The target is Ribonuclease P protein subunit p20 from Mollusca, and the binder is an 87-residue minibinder.

Target sequence: MMPRHIVQISKMADARKGARSTEAKGKEKQKKLRELVDQEEYILRKRLPRTFPKRPNDVYISKKTNFKAQMIRCQTFLDNGNKVYIHALGAAINRAVNLALQLKANGCGSVEISTNTSTVYLTDDLEPANDKLEYETLTRTNSAIHIKVYRPQKLKD

Starting binder sequence: GYYFTIDVKYEDLLAILKTILKNYLGVDKDDVQKLLDEVREAEKKEKHSAILREFKSKDGKVITVLIVKLGKRWIIAVAVQKKKDHH

In silico complex, binder last:
Amino acid sequence: MMPRHIVQISKMADARKGARSTEAKGKEKQKKLRELVDQEEYILRKRLPRTFPKRPNDVYISKKTNFKAQMIRCQTFLDNGNKVYIHALGAAINRAVNLALQLKANGCGSVEISTNTSTVYLTDDLEPANDKLEYETLTRTNSAIHIKVYRPQKLKD
Amino acid sequence: GYYFTIDVKYEDLLAILKTILKNYLGVDKDDVQKLLDEVREAEKKEKHSAILREFKSKDGKVITVLIVKLGKRWIIAVAVQKKKDHH
């Protein structure tokens, strides 16, 4: 025994649940796509990173970067009176911070560091392994660090 | 001189930082406390931050600390040098 207004209220509540679940469906789709990659139903193809400024004094650090070579490169810029900008994503951030601290230490008080961080949104393409799936994309985030290393114009105190 | 980094959760950060700086590196307790207070303020107010500080140990070594907050991720970076690593 349900009055008509109770039935109408129930239908309105169901419609609100539908609208609120749209965001959850988007996240569920991304999770499902990740599972299909793990099951080899999709081939994950990482897009090339978007280009950062390509100045000569921009130094990009990855987990595979030759640390000693980049140390020498950065030190050369500093010795010539130039600033150095060190960039890294995710797991490479520890290496970038380590590099910056070593450059500061090499300066014996003459070198300063300024650090900025951000979130980077990355897009990967999903190529179907068979004809029954359509191309899709995955969006993921990663942390980014940008470290300016420089000598102030005044001599060290 | 030597250098290291540690990824840490905030719940362990203050204790680890105090142990490293005060107990192992001999940094003055008041200087350590000032740094811990700065970290607490950064945790409360900022989603991203970087704190760079220099200290002198009891035995005269120069200690540089960089603490980076990346959302919920924290990195402690420490450099320890003798006074005369460079001319």
């Amino acid at each position: 025994m349900m009055p008509r207004h109770i039935v109408q209220i129930s239908k309105m509540a169901d419609a609100r649940k539908g609208a609120r679940s749209t965001e959850a469906k988007g996240k569920e789709k991304q999770k499902k796509l990740r599972e299909l990659v793990d099951q080899e139903e999709y081939i994950l193809r990482k897009r090339l990173p978007r280009t950062f400024p390509k100045r000569p004094n921009d130094v990009y650090i990855s987990k595979k970067t030759n640390f000693k070579a980049q140390m020498i490169r950065c030190q050369t810029f500093l010795d010539n009176g130039n600033k150095v900008y060190i960039h890294a994503l995710g797991a490479a951030i520890n290496r970038a911070v380590n590099l910056a601290l070593q450059l500061k230490a090499n300066g014996c008080g003459s070198v300063e560091i300024s650090t900025n961080t951000s979130t980077v949104y990355l897009t990967d393409d999903l190529e179907p392994a068979n004809d029954k799936l359509e191309y899709e994309t995955l969006t993921r985030t990663n942390s980014a660090i940008h470290i300016k290393v420089y000598r102030p114009q005044k001599l060290k105190d | 001189g030597y250098y290291f980094t540690i990824d840490v959760k905030y719940e362990d950060l203050l204790a680890i930082l105090k142990t490293i700086l005060k107990n192992y590196l001999g940094v003055d307790k008041d200087d350590v406390q000032k740094l811990l207070d700065e970290v607490r303020e950064a945790e409360k107010k900022e989603k991203h931050s970087a704190i760079l500080r220099e200290f002198k140990s009891k035995d005269g070594k120069v200690i540089t600390v960089l603490i980076v907050k990346l959302g919920k991720r924290w990195i402690i970076a420490v450099a320890v040098q003798k006074k005369k690593d460079h001319h």

The structures and the effects described here are both computed, with each effect judged from the predicted binding interface; none has been measured.

### Design 1: T5M

The mutation T5M swaps a small polar residue on the binder's strand 1 for a longer, nonpolar one. It underperforms the starting design in silico, so the starting design remains the running best. Thr5 hydrogen-bonds to the target's Asn94, whereas the prediction does not settle where Met5 lies. A likely reason is that methionine's side chain cannot replace that hydrogen bond.

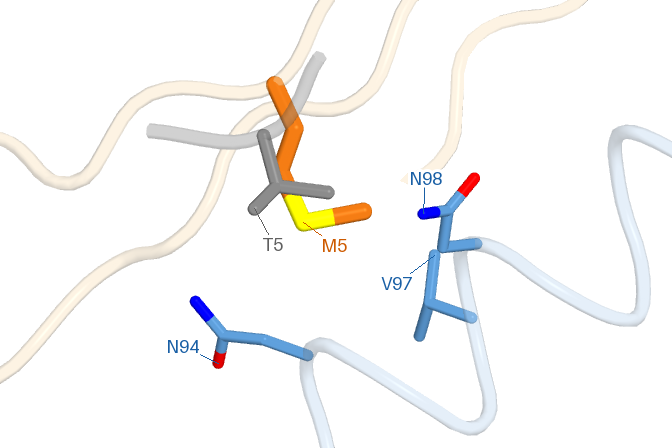
T5M on the binder, with the old side chain in gray, the new one in orange, and the target's Asn94, Val97 and Asn98 in blue. These views use one predicted model apiece and draw its polar contacts as dashes; the discussion ignores those that don't recur across predictions.

### Design 2: I75V/V78I

Two strand 4 mutations, I75V and V78I, trade one branched nonpolar side chain for another. Predicted binding is essentially unchanged, and the pair is not carried forward. Ile75 lies against the target's Ile93; the shorter Val75 makes only slight contact with Asn94. Residue 78 grazes Leu101 before and after. Thr5 also loses its hydrogen bond to Asn94, yet the outcome does not move, so that bond alone does not decide the ranking. The close similarity of the side chains may explain the small effect.

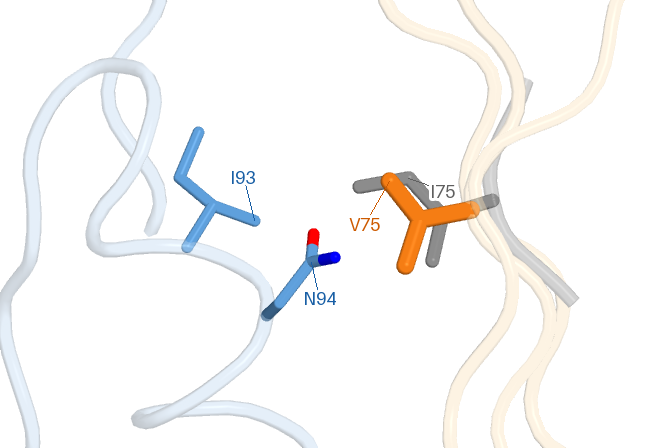
I75V on the binder, beside the target's Ile93 and Asn94.

### Design 3: R73M/A79K

On strand 4, R73M removes a positive charge and A79K adds one. Together they are predicted to diminish binding strongly, and the running best is still the starting design. Arg73 hydrogen-bonds to the backbone of the target's Gly90 and to Asn94, while Ala79 rests against Leu101. Neither new side chain is placed reliably. Losing arginine's polar contacts and putting a charge near a leucine are both plausible causes, but the pair cannot separate them.

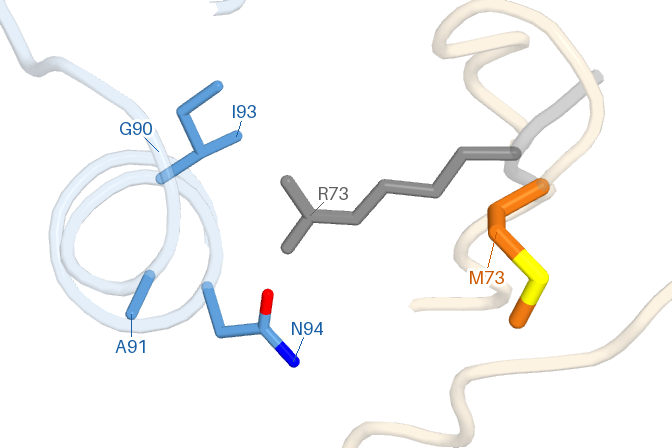
R73M laid onto the earlier design's pose, near the target's Gly90, Ala91, Ile93 and Asn94.

### Design 4: L70M/R73Q

L70M changes a nonpolar residue on strand 3, and R73Q replaces the strand 4 arginine with a neutral polar residue. This design is expected to reduce affinity by a large margin and is set aside. Leu70 touches the target's Ile93, Thr117 and Ser143, and Arg73 bonds to Asn94 and the Gly90 backbone. The model gives no dependable position for either replacement. Glutamine can still hydrogen-bond but is shorter and uncharged, which may matter here; the share due to L70M is unknown.

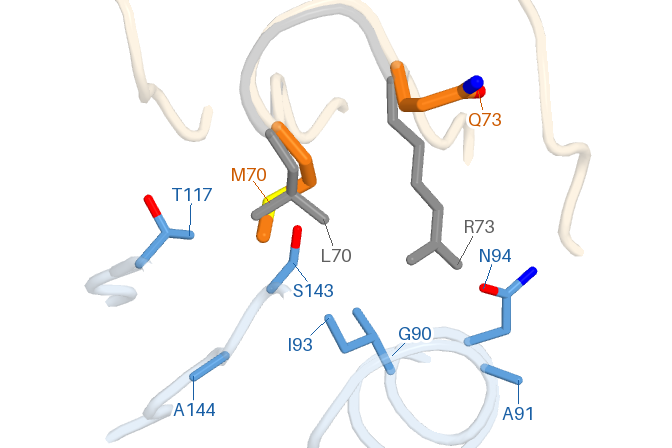
L70M and R73Q laid onto the earlier design's pose, near the target's Gly90, Ile93, Asn94, Thr117 and Ser143.

### Design 5: V68S/K69Y

Neighboring residues on strand 3 change together: V68S makes a nonpolar position polar, and K69Y exchanges a charged chain for an aromatic one. The design falls far below the running best in silico and is not kept. Val68 sits against the target's Ile145, and Lys69 only brushes Thr117. Both new side chains are left unresolved. Serine offers Ile145 less nonpolar surface, a probable part of the loss, though the effect of K69Y is not isolated.

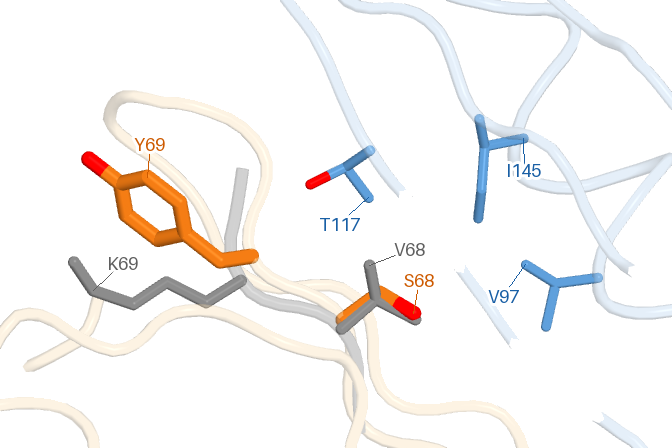
V68S and K69Y laid onto the earlier design's pose, near the target's Val97, Thr117 and Ile145.

### Design 6: L66W/R73D

L66W puts a bulky aromatic residue on strand 3, while R73D reverses the charge on strand 4. The pair is predicted to diminish binding severely, leaving the starting design as the running best. Leu66 contacts the target's Val97 and Leu101; Arg73 makes the hydrogen bonds to Asn94 and the Gly90 backbone. No trustworthy contact emerges for Trp66 or Asp73. Tryptophan's size and aspartate's negative charge are both possible reasons, and the result does not divide the blame.

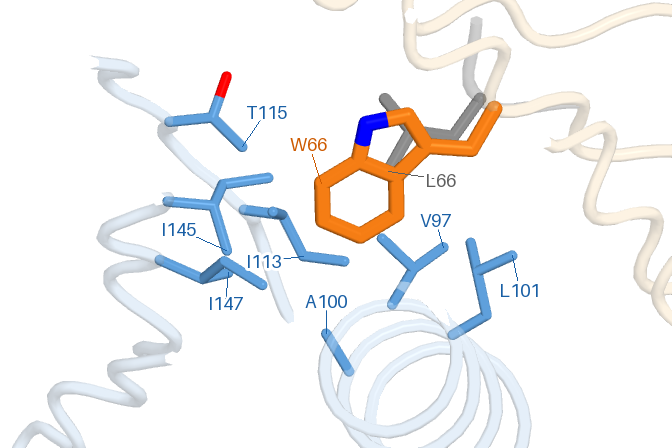
L66W on the binder, near the target's Val97, Leu101, Ile113, Thr115 and Ile145.

### Design 7: T5H

T5H returns to strand 1 with a larger, aromatic side chain that is still polar. It is expected to reduce affinity relative to the running best, which does not change. Thr5's hydrogen bond to the target's Asn94 is again not reproduced, and His5 has no clear resting place. Since histidine can hydrogen-bond, polarity alone seems insufficient; its greater size may be part of the problem.

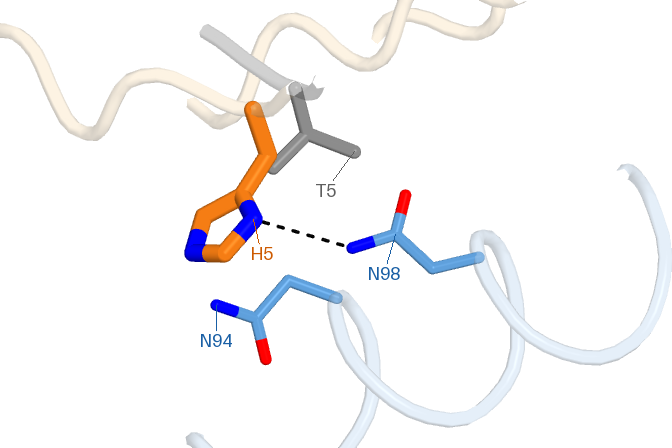
T5H on the binder, near the target's Asn94 and Asn98.

### Design 8: F55Y/A77G/Q81E

Three mutations arrive together: F55Y on strand 2, and A77G and Q81E on strand 4. The combination outperforms the starting design in silico and becomes the running best. Residue 55 has no lasting target contact in either version, and residue 77 only skims Val97 and Leu101. Gln81 touches Ala105 and bonds to its backbone; Glu81 instead forms a salt bridge with the target's Lys104 and bonds to the Gly109 backbone. Tyr3 gains contacts with Asn98, Leu101 and Gln102, while His48 loses Thr117 and Ala50 loses Thr115. The opposite charges of Glu81 and Lys104 offer a reasonable explanation, but no variant tests Q81E alone.

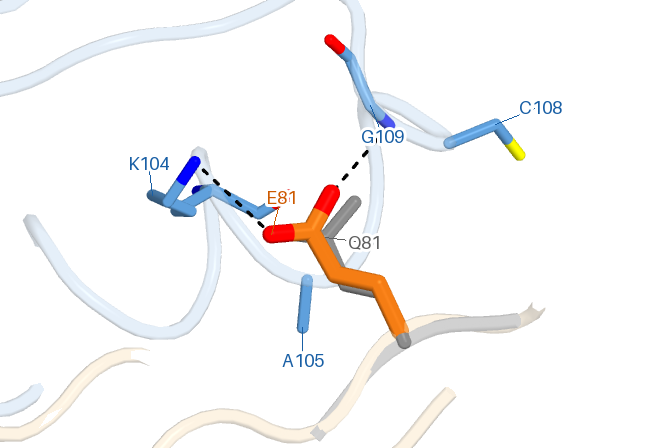
Q81E, with the old binder laid onto the new pose, near the target's Lys104, Ala105, Cys108 and Gly109.

### Design 9: H48P

H48P replaces a loop histidine with compact, nonpolar proline. The mutation is predicted to boost binding, and it joins the running best. His48 now hydrogen-bonds to the target's Ser143 and lies against it. Pro48 keeps contact with Ser143, adds Thr117, and makes a hydrogen bond to Thr117 through its own backbone. Leu52 also reaches Ser114. Here a single mutation accounts for the change, perhaps because the smaller side chain suits this surface better.

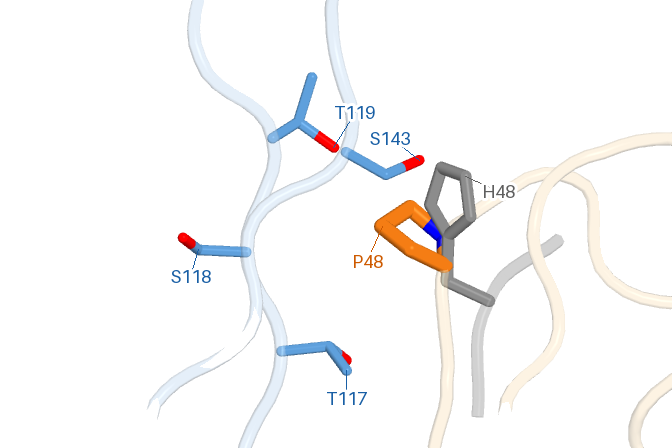
H48P on the binder, near the target's Thr117, Ser118, Thr119 and Ser143.

### Design 10: E54I/A79F

E54I removes a negative charge from strand 2, and A79F places a large aromatic ring on strand 4. The result is far worse in silico, so neither mutation is retained. Glu54 forms a salt bridge with the target's Lys104, although it also lies near the like-charged Glu112; Ala79 rests against Leu101. The new side chains have no well-defined contacts. Isoleucine cannot replace the salt bridge, a likely cost, but the bulk of Phe79 could contribute as well.

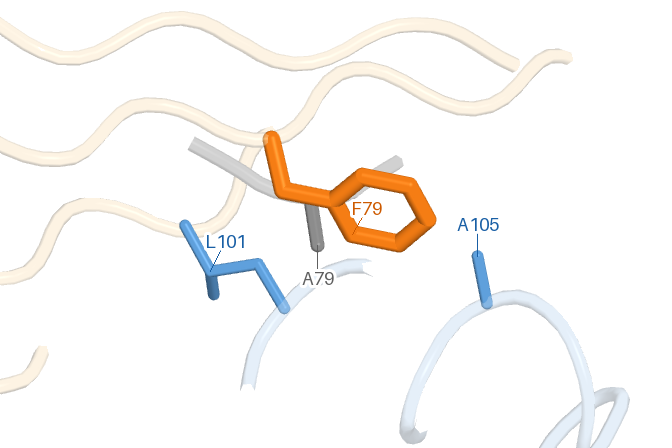
A79F on the binder, near the target's Leu101 and Ala105.

### Design 11: T5M

T5M is tried again, now on the improved binder. It underperforms the running best, and Thr5 stays. In this context Thr5 hydrogen-bonds to the target's Asn98 and touches it. Met5 is placed more clearly than before, reaching Asn94, Val97 and Asn98, and Tyr3 gains a hydrogen bond to Asn98. More contacts do not bring a better prediction; the missing hydrogen bond from residue 5 may outweigh them.

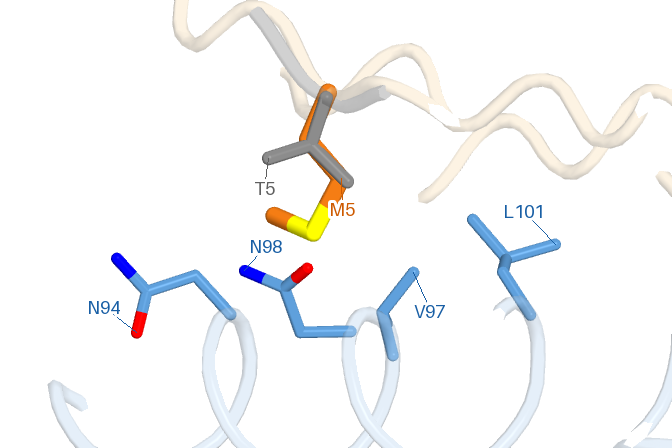
T5M on the later binder, near the target's Asn94, Val97, Asn98 and Leu101.

### Design 12: L70I

L70I exchanges two nonpolar side chains of equal size on strand 3. It performs level with the running best and is not carried forward. Both Leu70 and Ile70 lie against the target's Ile93. The shared contact and similar chemistry probably explain why little changes.

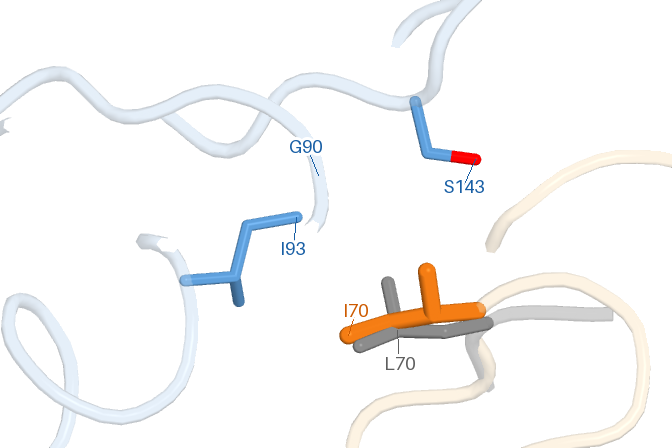
L70I on the binder, near the target's Gly90, Ile93 and Ser143.

### Design 13: K47H

K47H changes a loop lysine to histidine. Expected affinity holds steady, and the running best keeps Lys47. Neither side chain has a persistent contact with the target, which fits the flat result.

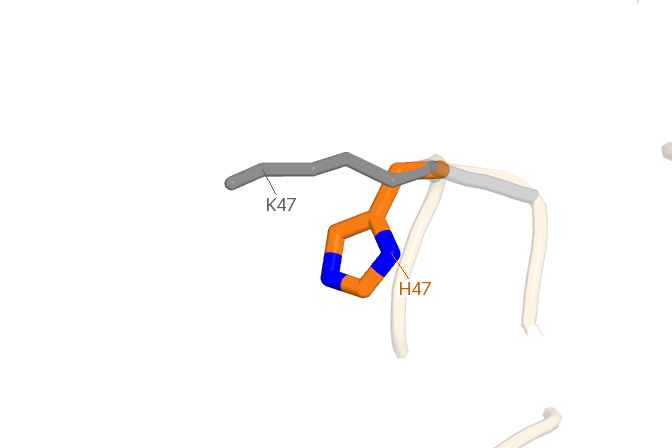
K47H on the binder, with no target residue close enough to be drawn.

### Design 14: I75V/A79L

I75V shortens one nonpolar side chain on strand 4, and A79L lengthens another. Together they are expected to enhance affinity, and both enter the running best. Ile75 touches the target's Ile93 and Asn94; Val75 touches Asn94 and Val97. Ala79 lies against Leu101, while Leu79 reaches Lys104 and Ala105. Thr5 gains Val97, Asp7 gains Asn94 and Pro48 gains Ser118, though Glu81 loses its packing on Lys104 and its bond to the Gly109 backbone. Leu79's larger nonpolar surface may help, but A79L is not tested alone.

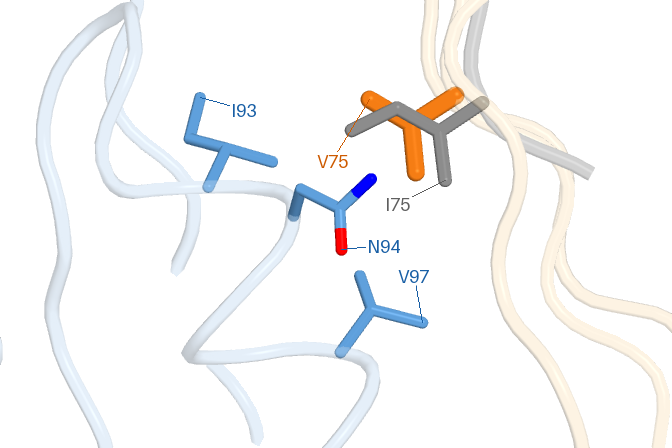
I75V on the binder, near the target's Ile93, Asn94 and Val97.

### Design 15: Y3I

Y3I replaces an aromatic residue on strand 1 with a smaller, aliphatic one. The prediction barely shifts, and Tyr3 is kept. Tyr3 touches the target's Asn98, Leu101 and Gln102 and hydrogen-bonds to Gln102. Ile3 retains Leu101 and Gln102 but gives up the hydrogen bond, while Leu79 gains Leu101. The retained nonpolar contact may offset the loss.

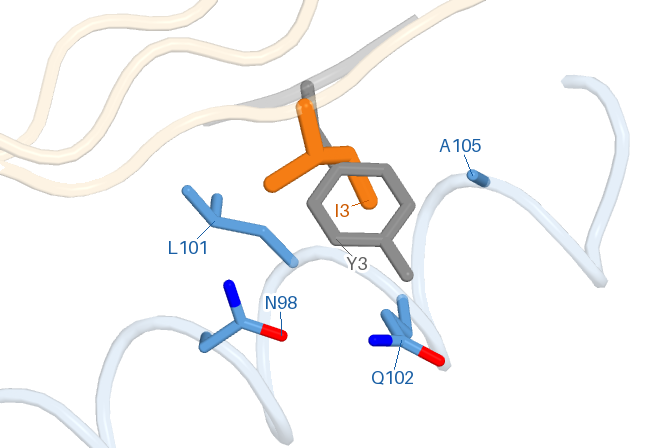
Y3I on the binder, near the target's Asn98, Leu101, Gln102 and Ala105.

### Design 16: L36I/A42E/K47H

L36I and A42E alter helix 2, and K47H reappears in the loop. The trio underperforms in silico, and the running best is unchanged. Residues 36 and 42 have no stable target contact before or after. His47 now bonds to the target's Thr119, and Leu70 gains Gly90 and Ala91, but Thr5 loses Val97 and Asp7 loses its contacts with Asn94. Those losses may matter. K47H alone was neutral on an earlier binder, yet the contacts do not show which mutation is responsible.

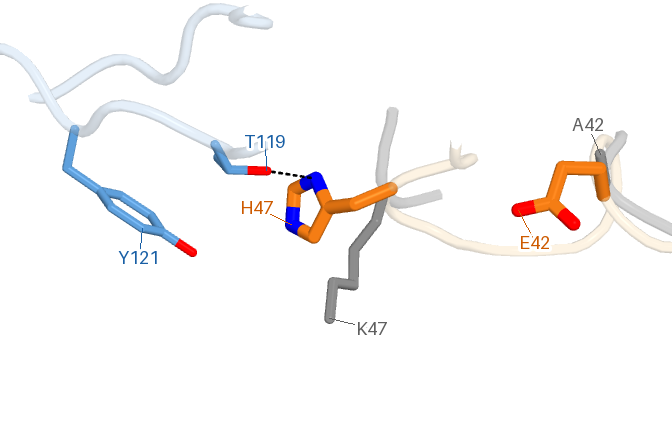
K47H and A42E, with the old binder laid onto the new pose, near the target's Thr119 and Tyr121.

### Final design

The overall best is Design 14, which carries F55Y, A77G, Q81E, H48P, I75V and A79L. It is predicted to bind far better than the starting design.

Final binder sequence: GYYFTIDVKYEDLLAILKTILKNYLGVDKDDVQKLLDEVREAEKKEKPSAILREYKSKDGKVITVLIVKLGKRWVIGVLVEKKKDHH

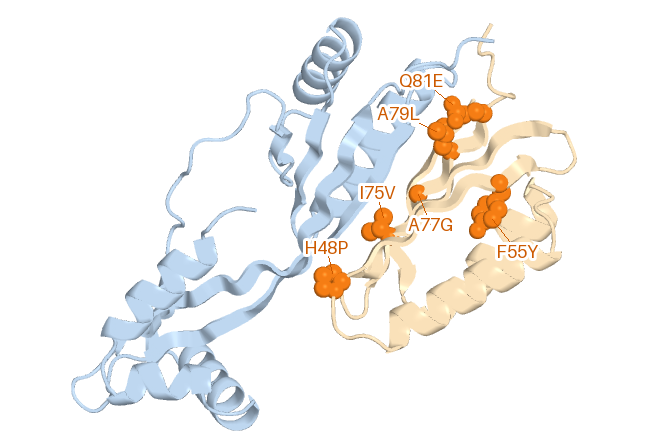
The whole final complex, with the target in pale blue, the binder in pale orange, and the side chains that differ from the start as orange spheres.

### What this target wants from a binder

The predictions favor a small polar residue at position 5, facing the target's Asn94 and Asn98: threonine outranks methionine twice and histidine once. Nearby, Asp7 also bonds to Asn94, but it is never varied.

Nonpolar side chains suit positions 66, 68 and 70, near Val97, Ile93 and Ile145. Leucine and isoleucine are interchangeable at 70. The warnings against tryptophan at 66 and serine at 68 come from paired mutations, so they are tentative. At 75, valine is acceptable; at 79, leucine appears in a favorable pair, while lysine and phenylalanine appear in poor ones.

Compact proline at 48 has the clearest support, because it improves the prediction alone. Negative charge near Lys104 looks useful at 54 and perhaps at 81, though Glu81 has no steady contact in the final interface. Arg73 is best left alone: all three designs that replace it fare far worse, each alongside another mutation, even though the final interface shows no steady contact for it. Position 3 tolerates tyrosine or isoleucine.

Overall, the predictions favor matching nonpolar surface with nonpolar side chains, keeping the polar contacts to Asn94 and Asn98, and avoiding changes of charge or large increases in bulk at the center of the interface.